# Mutations in a minibinder against a Bacillota SAM-dependent methyltransferase

The starting design was a 70-residue minibinder with an opening loop and two helices, modelled against a SAM-dependent methyltransferase from Bacillota. Structures and outcomes alike were computed, and none came from an assay.

Target sequence: MISKRLEHVVDWVEGNVLADIGCDHGYVCIESIKQHKVTKAYACDIAPKPLARAQAEVKSAHLEEQIQCLLLDGMVGLPEDVDIVVIAGMGGHTIIDILEKATLHRGMHFLISPHSDTELVRKFLISHGFTIEKEKMVYDKHYYPILACTYTQSEQVLSDFQIRYGYQVESSQDYVSYLQKQEMKYQQLFLRVPKKRKEFEKELEILQKRDTL

Starting design: SGSFSDNFGFDDRELRADRSRLRRELRRVVDLYMEEAQNGNNQALLRYYRRQIDEILRQLREIAEILFPR

In silico complex, binder last:
Amino acid sequence: MISKRLEHVVDWVEGNVLADIGCDHGYVCIESIKQHKVTKAYACDIAPKPLARAQAEVKSAHLEEQIQCLLLDGMVGLPEDVDIVVIAGMGGHTIIDILEKATLHRGMHFLISPHSDTELVRKFLISHGFTIEKEKMVYDKHYYPILACTYTQSEQVLSDFQIRYGYQVESSQDYVSYLQKQEMKYQQLFLRVPKKRKEFEKELEILQKRDTL
Amino acid sequence: SGSFSDNFGFDDRELRADRSRLRRELRRVVDLYMEEAQNGNNQALLRYYRRQIDEILRQLREIAEILFPR
Repeated sequence: MISKRLEHVVDWVEGNVLADIGCDHGYVCIESIKQHKVTKAYACDIAPKPLARAQAEVKSAHLEEQIQCLLLDGMVGLPEDVDIVVIAGMGGHTIIDILEKATLHRGMHFLISPHSDTELVRKFLISHGFTIEKEKMVYDKHYYPILACTYTQSEQVLSDFQIRYGYQVESSQDYVSYLQKQEMKYQQLFLRVPKKRKEFEKELEILQKRDTL
Repeated sequence: SGSFSDNFGFDDRELRADRSRLRRELRRVVDLYMEEAQNGNNQALLRYYRRQIDEILRQLREIAEILFPR
């Protein structure tokens, strides 16, 4: 049984050929094939040890004919038949580094799940030809956003709230709880870290904008 | 910006647990970096590990600012 976070990523996989960048154990690829979300997948990693683990898992699942493991620097050299890319379990700056070096074609779909600096990732996406279409928030020991976007080569404009807290976010208790925790957190930080009060006040102002719709 | 990592708690117990987890992860990635540096082969992998180290160190500094304000 895969984790709740990975289940939610796989739930949104749709396409023909998947690449999972930073594949770890290869579970996204394996589960996407088992659930018939795609017909072919590439489990990709820059590091040999995670890739060896993924290869062992693919072999154990008897999916060697549908899943190929590739030692790649992010998306550099990714096969051109890929139409959906998963990038999960990485910090926001690492995700941006990967996307900056990628060869992209219009219509490629992405599922992106940063574990940090998601605001920077959203800013990067909307200014570099990606269109964010929907998001969800998943609690699995931590809060993990999942961004579904497409390389459209079009500009997108988001509000301050959307840049920080998400665009077209699926209604859920996990998202409600996340926003409540963020508000309580910045209220406490305002009190505990006097040097940054102006910054925390800005964060609270952004959170209040969710109520003006 | 002034935003702290979204996944940190804001009480001392949670923050200390987050710090311990990040210190363990830092040790793991530094060991991977040093192993690759010793072998001297893959500059892309070294840049990847360095990015991970920098991200972890920034998060540890953020936690320290909350736990040990000056």

The binder's opening loop lay along a target helix, with Phe4 against target Leu189 and Phe10 against target Lys181, Met184, Lys185 and Gln188. Its second helix began with Leu45 and Tyr48 on target Ile46, passed target Asp97 and Asp117 with salt bridges from Arg51 and Arg58, and ended with Ile66 against target Leu189 and Arg192. Each variant was made from the best design so far, called the working design.

1. Asn7Asp and Glu65Asp were examined together. Predicted binding was essentially unaffected, and neither was kept. In the opening loop, Asn7 had rested on target His142 and hydrogen-bonded to the backbone of target Tyr143, whereas aspartate only grazed them. On the second helix, the shorter Asp65 preserved the salt bridge to target Lys196. New polar contacts from binder Glu14 and Glu55 may have offset the losses.

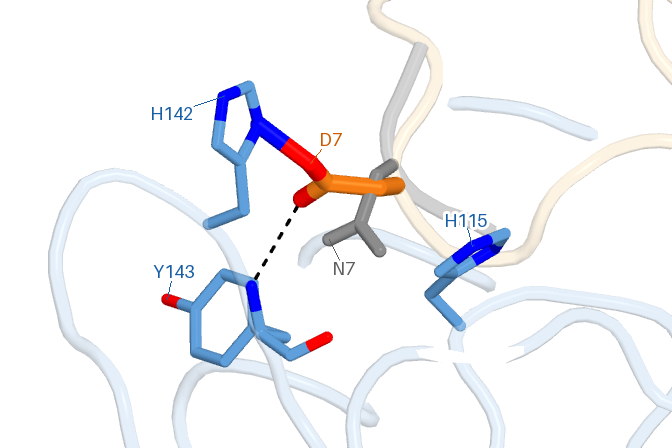
Asn7Asp near target His115, His142 and Tyr143, with the old side chain gray, the new one orange and target residues blue. These views use one predicted model apiece and draw its polar contacts as dashes; the text goes by what most predictions agree on, which may be fewer bonds.

2. With the working design as the baseline, Glu35Tyr with Leu45Trp sharply lowered predicted affinity, and both were discarded. Glu35, on the first helix, had no consistent target contact, while Leu45 had fitted against target Ile46 and Ala47. The variant could not be placed reliably on the target. Tryptophan may have been too large for that patch, but its effect was not isolated.

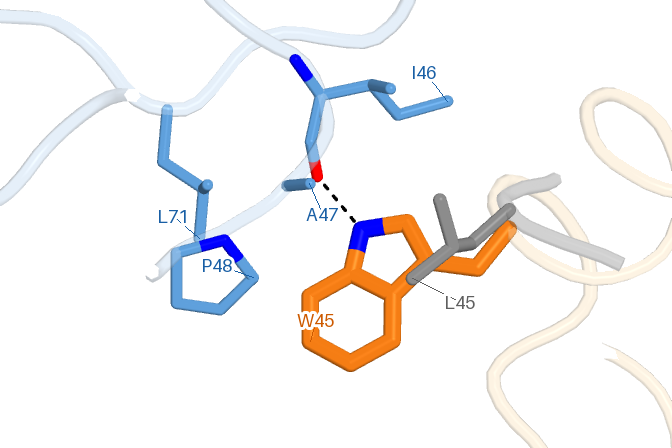
Leu45Trp near target Ile46, Ala47, Pro48 and Leu71.

3. There was reason to expect that Asn7Phe with Phe10Asp would weaken binding, so the working design stood. Neither new loop residue held a steady contact. The pose shifted, and binder Asp6 lost its salt bridge to target Arg164. Aspartate is a poor substitute for a ring lying on methionine and the hydrocarbon stems of lysines, although Asn7Phe, which removed a hydrogen bond, may also have contributed.

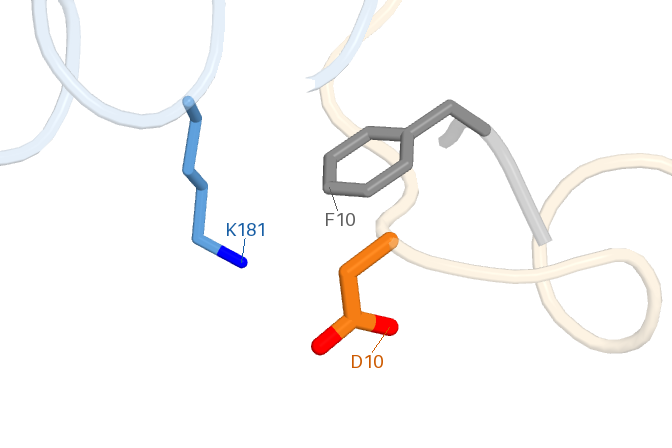
Phe10Asp near target Lys181, with the old binder laid onto the new pose.

4. Asp6Ser and Arg47Asn were examined next. Modelled binding was little changed, and both were dropped. Ser6 still touched target Tyr178 but gave up the salt bridge to target Arg164 and the hydrogen bonds to target Tyr178 and Gln182. Asn47, on the second helix, removed a positive charge that had sat near target Lys101. Lost attraction and relieved repulsion may have cancelled, or neither may have mattered much.

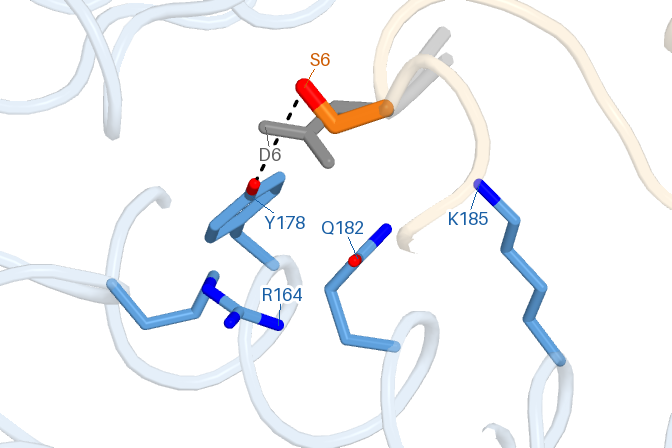
Asp6Ser near target Arg164, Tyr178, Gln182 and Lys185.

5. Against the same baseline, Ile66Val with Pro69Ala raised predicted affinity, and this variant became the working design. Val66 retained isoleucine's packing on target Leu189 and Arg192 and its backbone hydrogen bond to the latter, while adding target Val193. Pro69, just past the second helix, had only brushed target Arg192, but alanine settled on target Val193. The smaller pair may have let the binder's end seat more closely, though neither mutation could be credited alone.

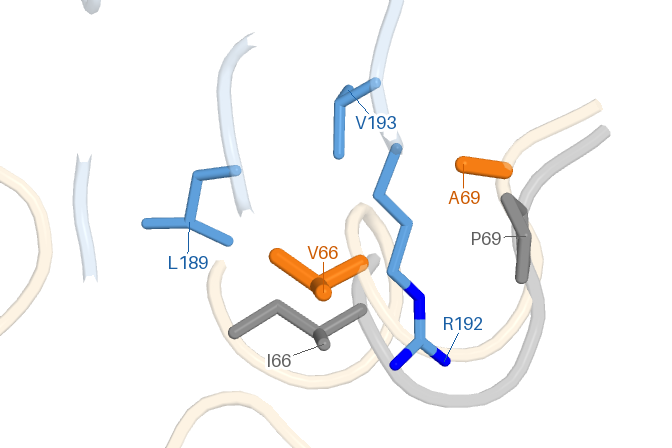
Ile66Val and Pro69Ala near target Leu189, Arg192 and Val193.

6. Asp12Glu was expected to make binding neither stronger nor weaker, and it was not kept. At the start of the first helix, Asp12 had formed a salt bridge with target Arg192. The longer glutamate found no steady partner, while binder Phe10 traded its backbone hydrogen bond to that arginine for packing against it. The bridge therefore appeared dispensable.

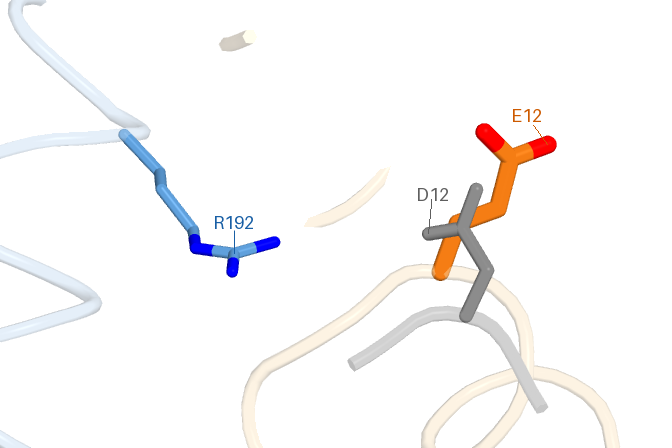
Asp12Glu near target Arg192.

7. Tyr48Ile was examined alone. It diminished predicted binding, and tyrosine was retained. The aromatic ring had spanned target Ile46 and Thr94, but isoleucine reached only Ile46. Neighbouring contacts also disappeared, those of binder Ala44 with target Asp73 and binder Gln52 with target Thr94. The site seemed to need the ring's reach as well as a nonpolar surface.

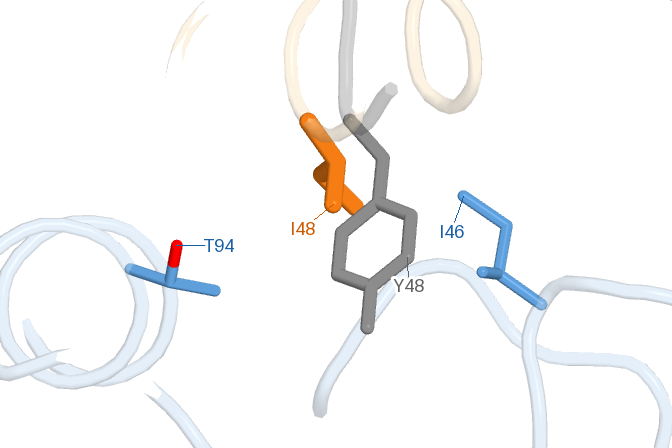
Tyr48Ile near target Ile46 and Thr94.

8. Relative to the working design, Asp12Trp lowered computed affinity and was set aside. Tryptophan replaced the salt bridge to target Arg192 with a glancing contact. Since glutamate had lost that bridge harmlessly, the likelier cause was the ring's bulk or the missing negative charge. Backbone hydrogen bonds from binder Asp6 to target Lys185 and from binder Val66 to target Arg192 also vanished, suggesting a wider disturbance.

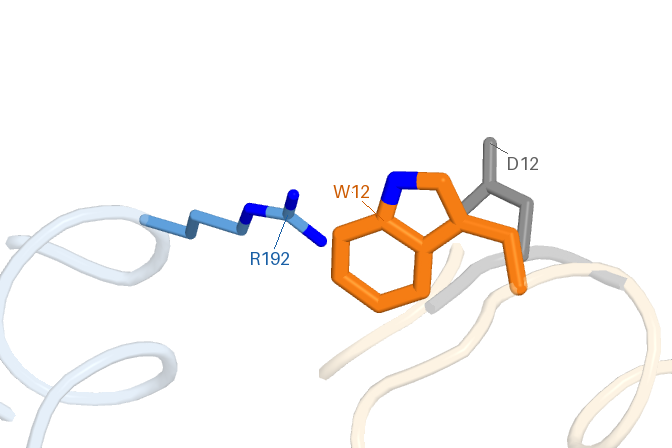
Asp12Trp near target Arg192.

9. There was reason to expect that Ala44Asn with Leu45Pro would make binding weaker, and neither was adopted. Asn44 lay against target Asp73 as alanine had, but Pro45 kept only target Ile46 and lost target Ala47. Binder Arg47 gained a salt bridge to target Asp73, while binder Gln52 lost its hydrogen bond to target Thr94. Proline's shorter reach and constrained backbone offered a plausible explanation, although asparagine could not be excluded.

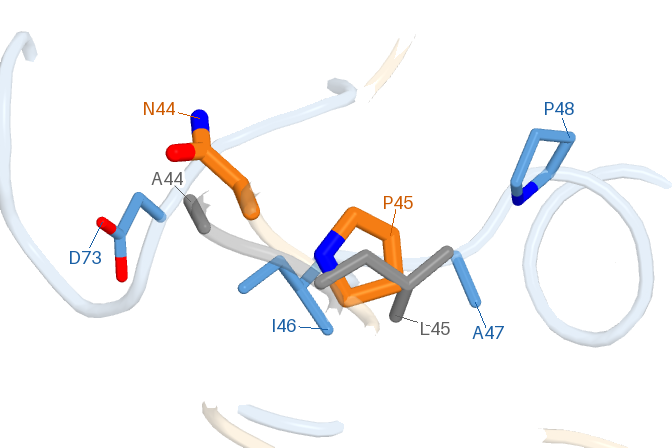
Leu45Pro and Ala44Asn near target Ile46, Ala47, Pro48 and Asp73.

10. Asp11Tyr and Leu45Phe were examined together. Predicted binding was greatly diminished, and both were discarded. Asp11, in the opening loop, had only skimmed target Arg192, and the variant gave no dependable pose from which to read new contacts. As with tryptophan, an aromatic ring at position 45 accompanied a large loss. This suggested limited room beside target Ile46 and Ala47, though a second mutation was present each time.

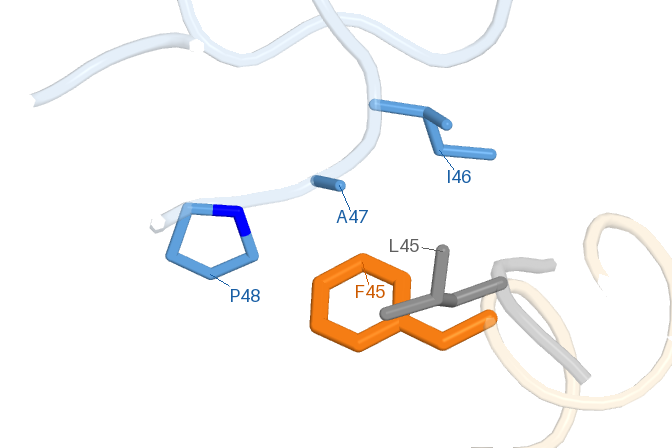
Leu45Phe near target Ile46, Ala47 and Pro48.

11. Compared with the working design, Arg23Leu with Val66Ile kept predicted affinity near baseline, and neither was carried forward. Position 23, on the first helix, had no stable target contact with either side chain. Ile66 reproduced valine's contacts with target Leu189, Arg192 and Val193, so valine's smaller size was apparently not required there.

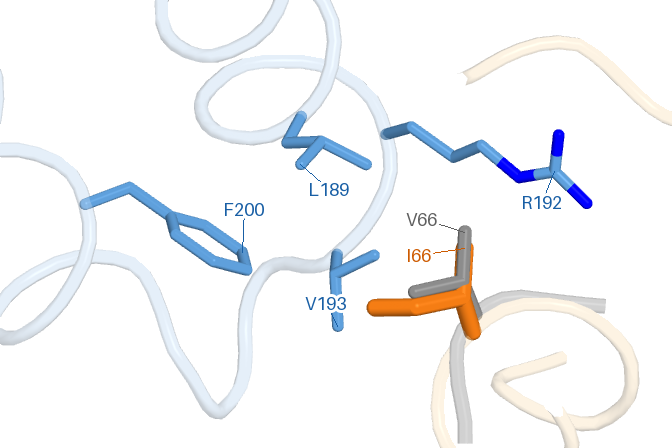
Val66Ile near target Leu189, Arg192, Val193 and Phe200.

12. Leu15Thr with Leu67Phe was expected to weaken binding, and both leucines stayed. One on each helix, they had lightly touched target Arg192, and neither replacement held a contact. Elsewhere, binder Arg58 lost its salt bridge to target Asp117, and binder Phe8 and Val66 lost backbone hydrogen bonds to the target. The leucines may have supported the binder's own fold, since their slight target contacts hardly explained the result.

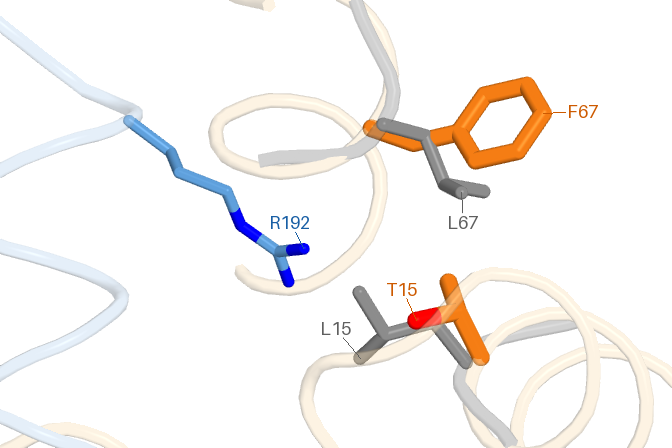
Leu67Phe and Leu15Thr near target Arg192.

13. Gly2Ser was examined with Val66Ile. Modelled binding was essentially unaffected, and the working design was unchanged. Near the binder's tip, serine exchanged glycine's faint contact with target Asp117 for one with target Glu199. Ile66 held target Leu189 and Arg192 but this time missed target Val193. Either branched residue again seemed acceptable.

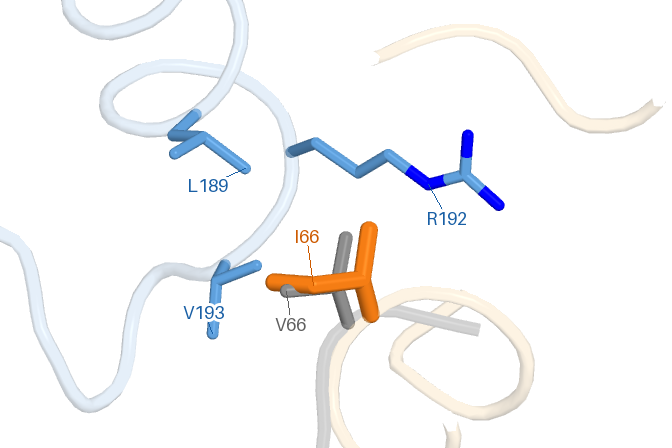
Val66Ile near target Leu189, Arg192 and Val193.

14. With the working design as the baseline, Asn42Asp left predicted affinity about the same and was not kept. Asn42, in the loop between the helices, had only grazed target Ile46, and aspartate made no lasting contact. The added charge probably faced solvent.

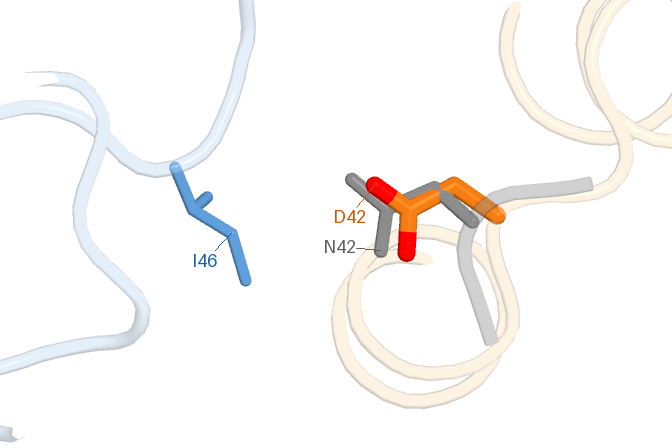
Asn42Asp near target Ile46.

15. There was reason to expect that Arg21Lys with Ala69Gly would neither strengthen nor weaken binding, and both were dropped. On the first helix, lysine turned arginine's slight contact with target His142 into a hydrogen bond. Gly69, lacking a methyl group, left target Val193 and merely brushed target Lys195. The gain may have balanced the loss, or both may have been minor.

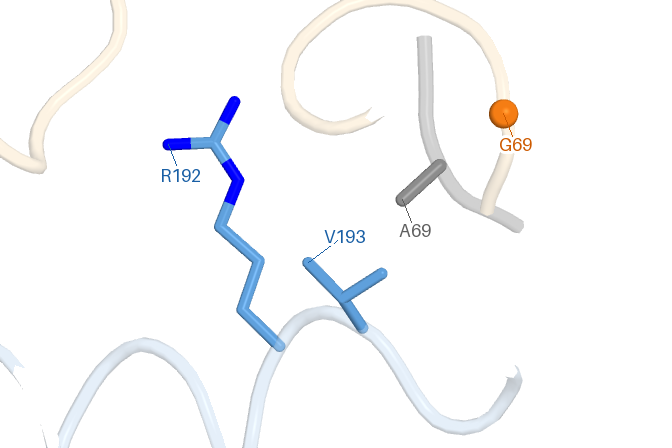
Ala69Gly near target Arg192 and Val193.

16. Phe8Leu was examined alone. It enhanced predicted binding and entered the working design. Both residues hydrogen-bonded to target Lys185 through the backbone, so direct contacts did not explain the gain. The smaller side chain may have let the opening loop settle differently. Binder Gly2 gained a backbone hydrogen bond to target Glu119, and binder Ser3 packed against target Glu199 and Phe200, although binder Asp6, Phe10 and Gln52 each gave up a contact.

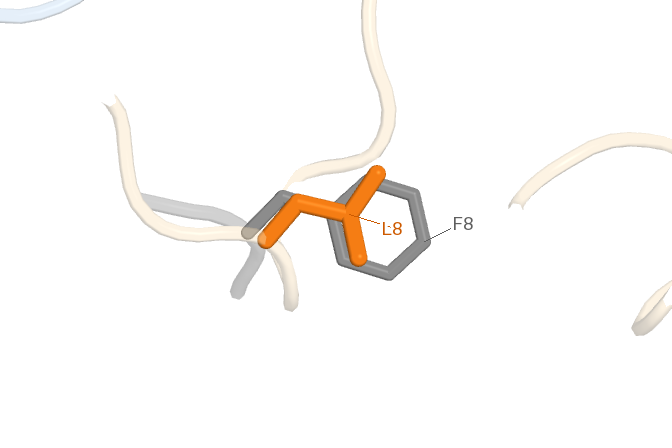
Phe8Leu, with no target residue close enough to be drawn.

17. Against this new baseline, Gly2Leu kept predicted affinity about level and was not adopted. Leucine lost glycine's backbone hydrogen bond to target Glu119 and only skimmed target Glu199, which binder Ser3 no longer rested on. These contacts at the tip thus seemed unlikely to account for the benefit of Phe8Leu by themselves.

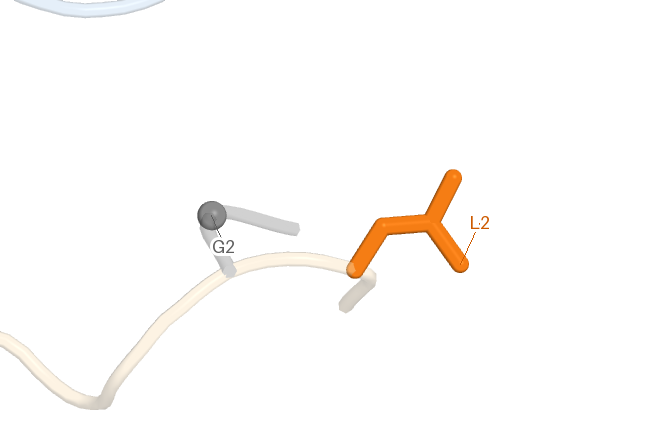
Gly2Leu, with the old binder laid onto the new pose and no target residue close enough to be drawn.

The best design overall carried Phe8Leu, Ile66Val and Pro69Ala. It was predicted to bind more strongly than the start, and its interface was modelled with confidence.

Final design: SGSFSDNLGFDDRELRADRSRLRRELRRVVDLYMEEAQNGNNQALLRYYRRQIDEILRQLREIAEVLFAR

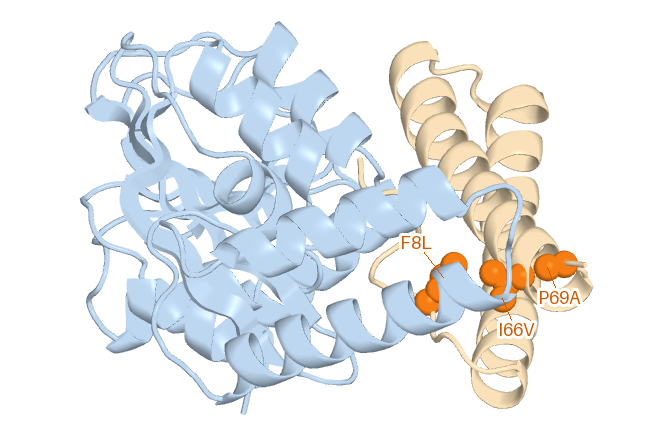
The final complex, with the target pale blue, the binder pale orange and the side chains that differ from the start as orange spheres.

The predictions favored a binder that covered two largely nonpolar patches. At target Ile46, Ala47 and Thr94, they favored leucine at binder position 45 and the long reach of tyrosine at 48. Along the target helix from Met184 to Val193, the best design placed phenylalanine at 10, valine at 66, where isoleucine served about as well, and alanine at 69. Leucine was preferred to phenylalanine at 8. Binder Phe4 on target Leu189 and the salt bridges from binder Arg51 and Arg58 to target Asp97 and Asp117 were present at both start and finish, but these residues were never varied.

The salt bridges from binder positions 6 and 12 appeared less critical, and positions 2, 23 and 42 tolerated the changes tried. The predictions argued against isoleucine at 48 and tryptophan at 12. Less certainly, because the mutations came in pairs, they also disfavored aromatic residues or proline at 45, phenylalanine at 7 with aspartate at 10, and replacing the leucines at 15 and 67.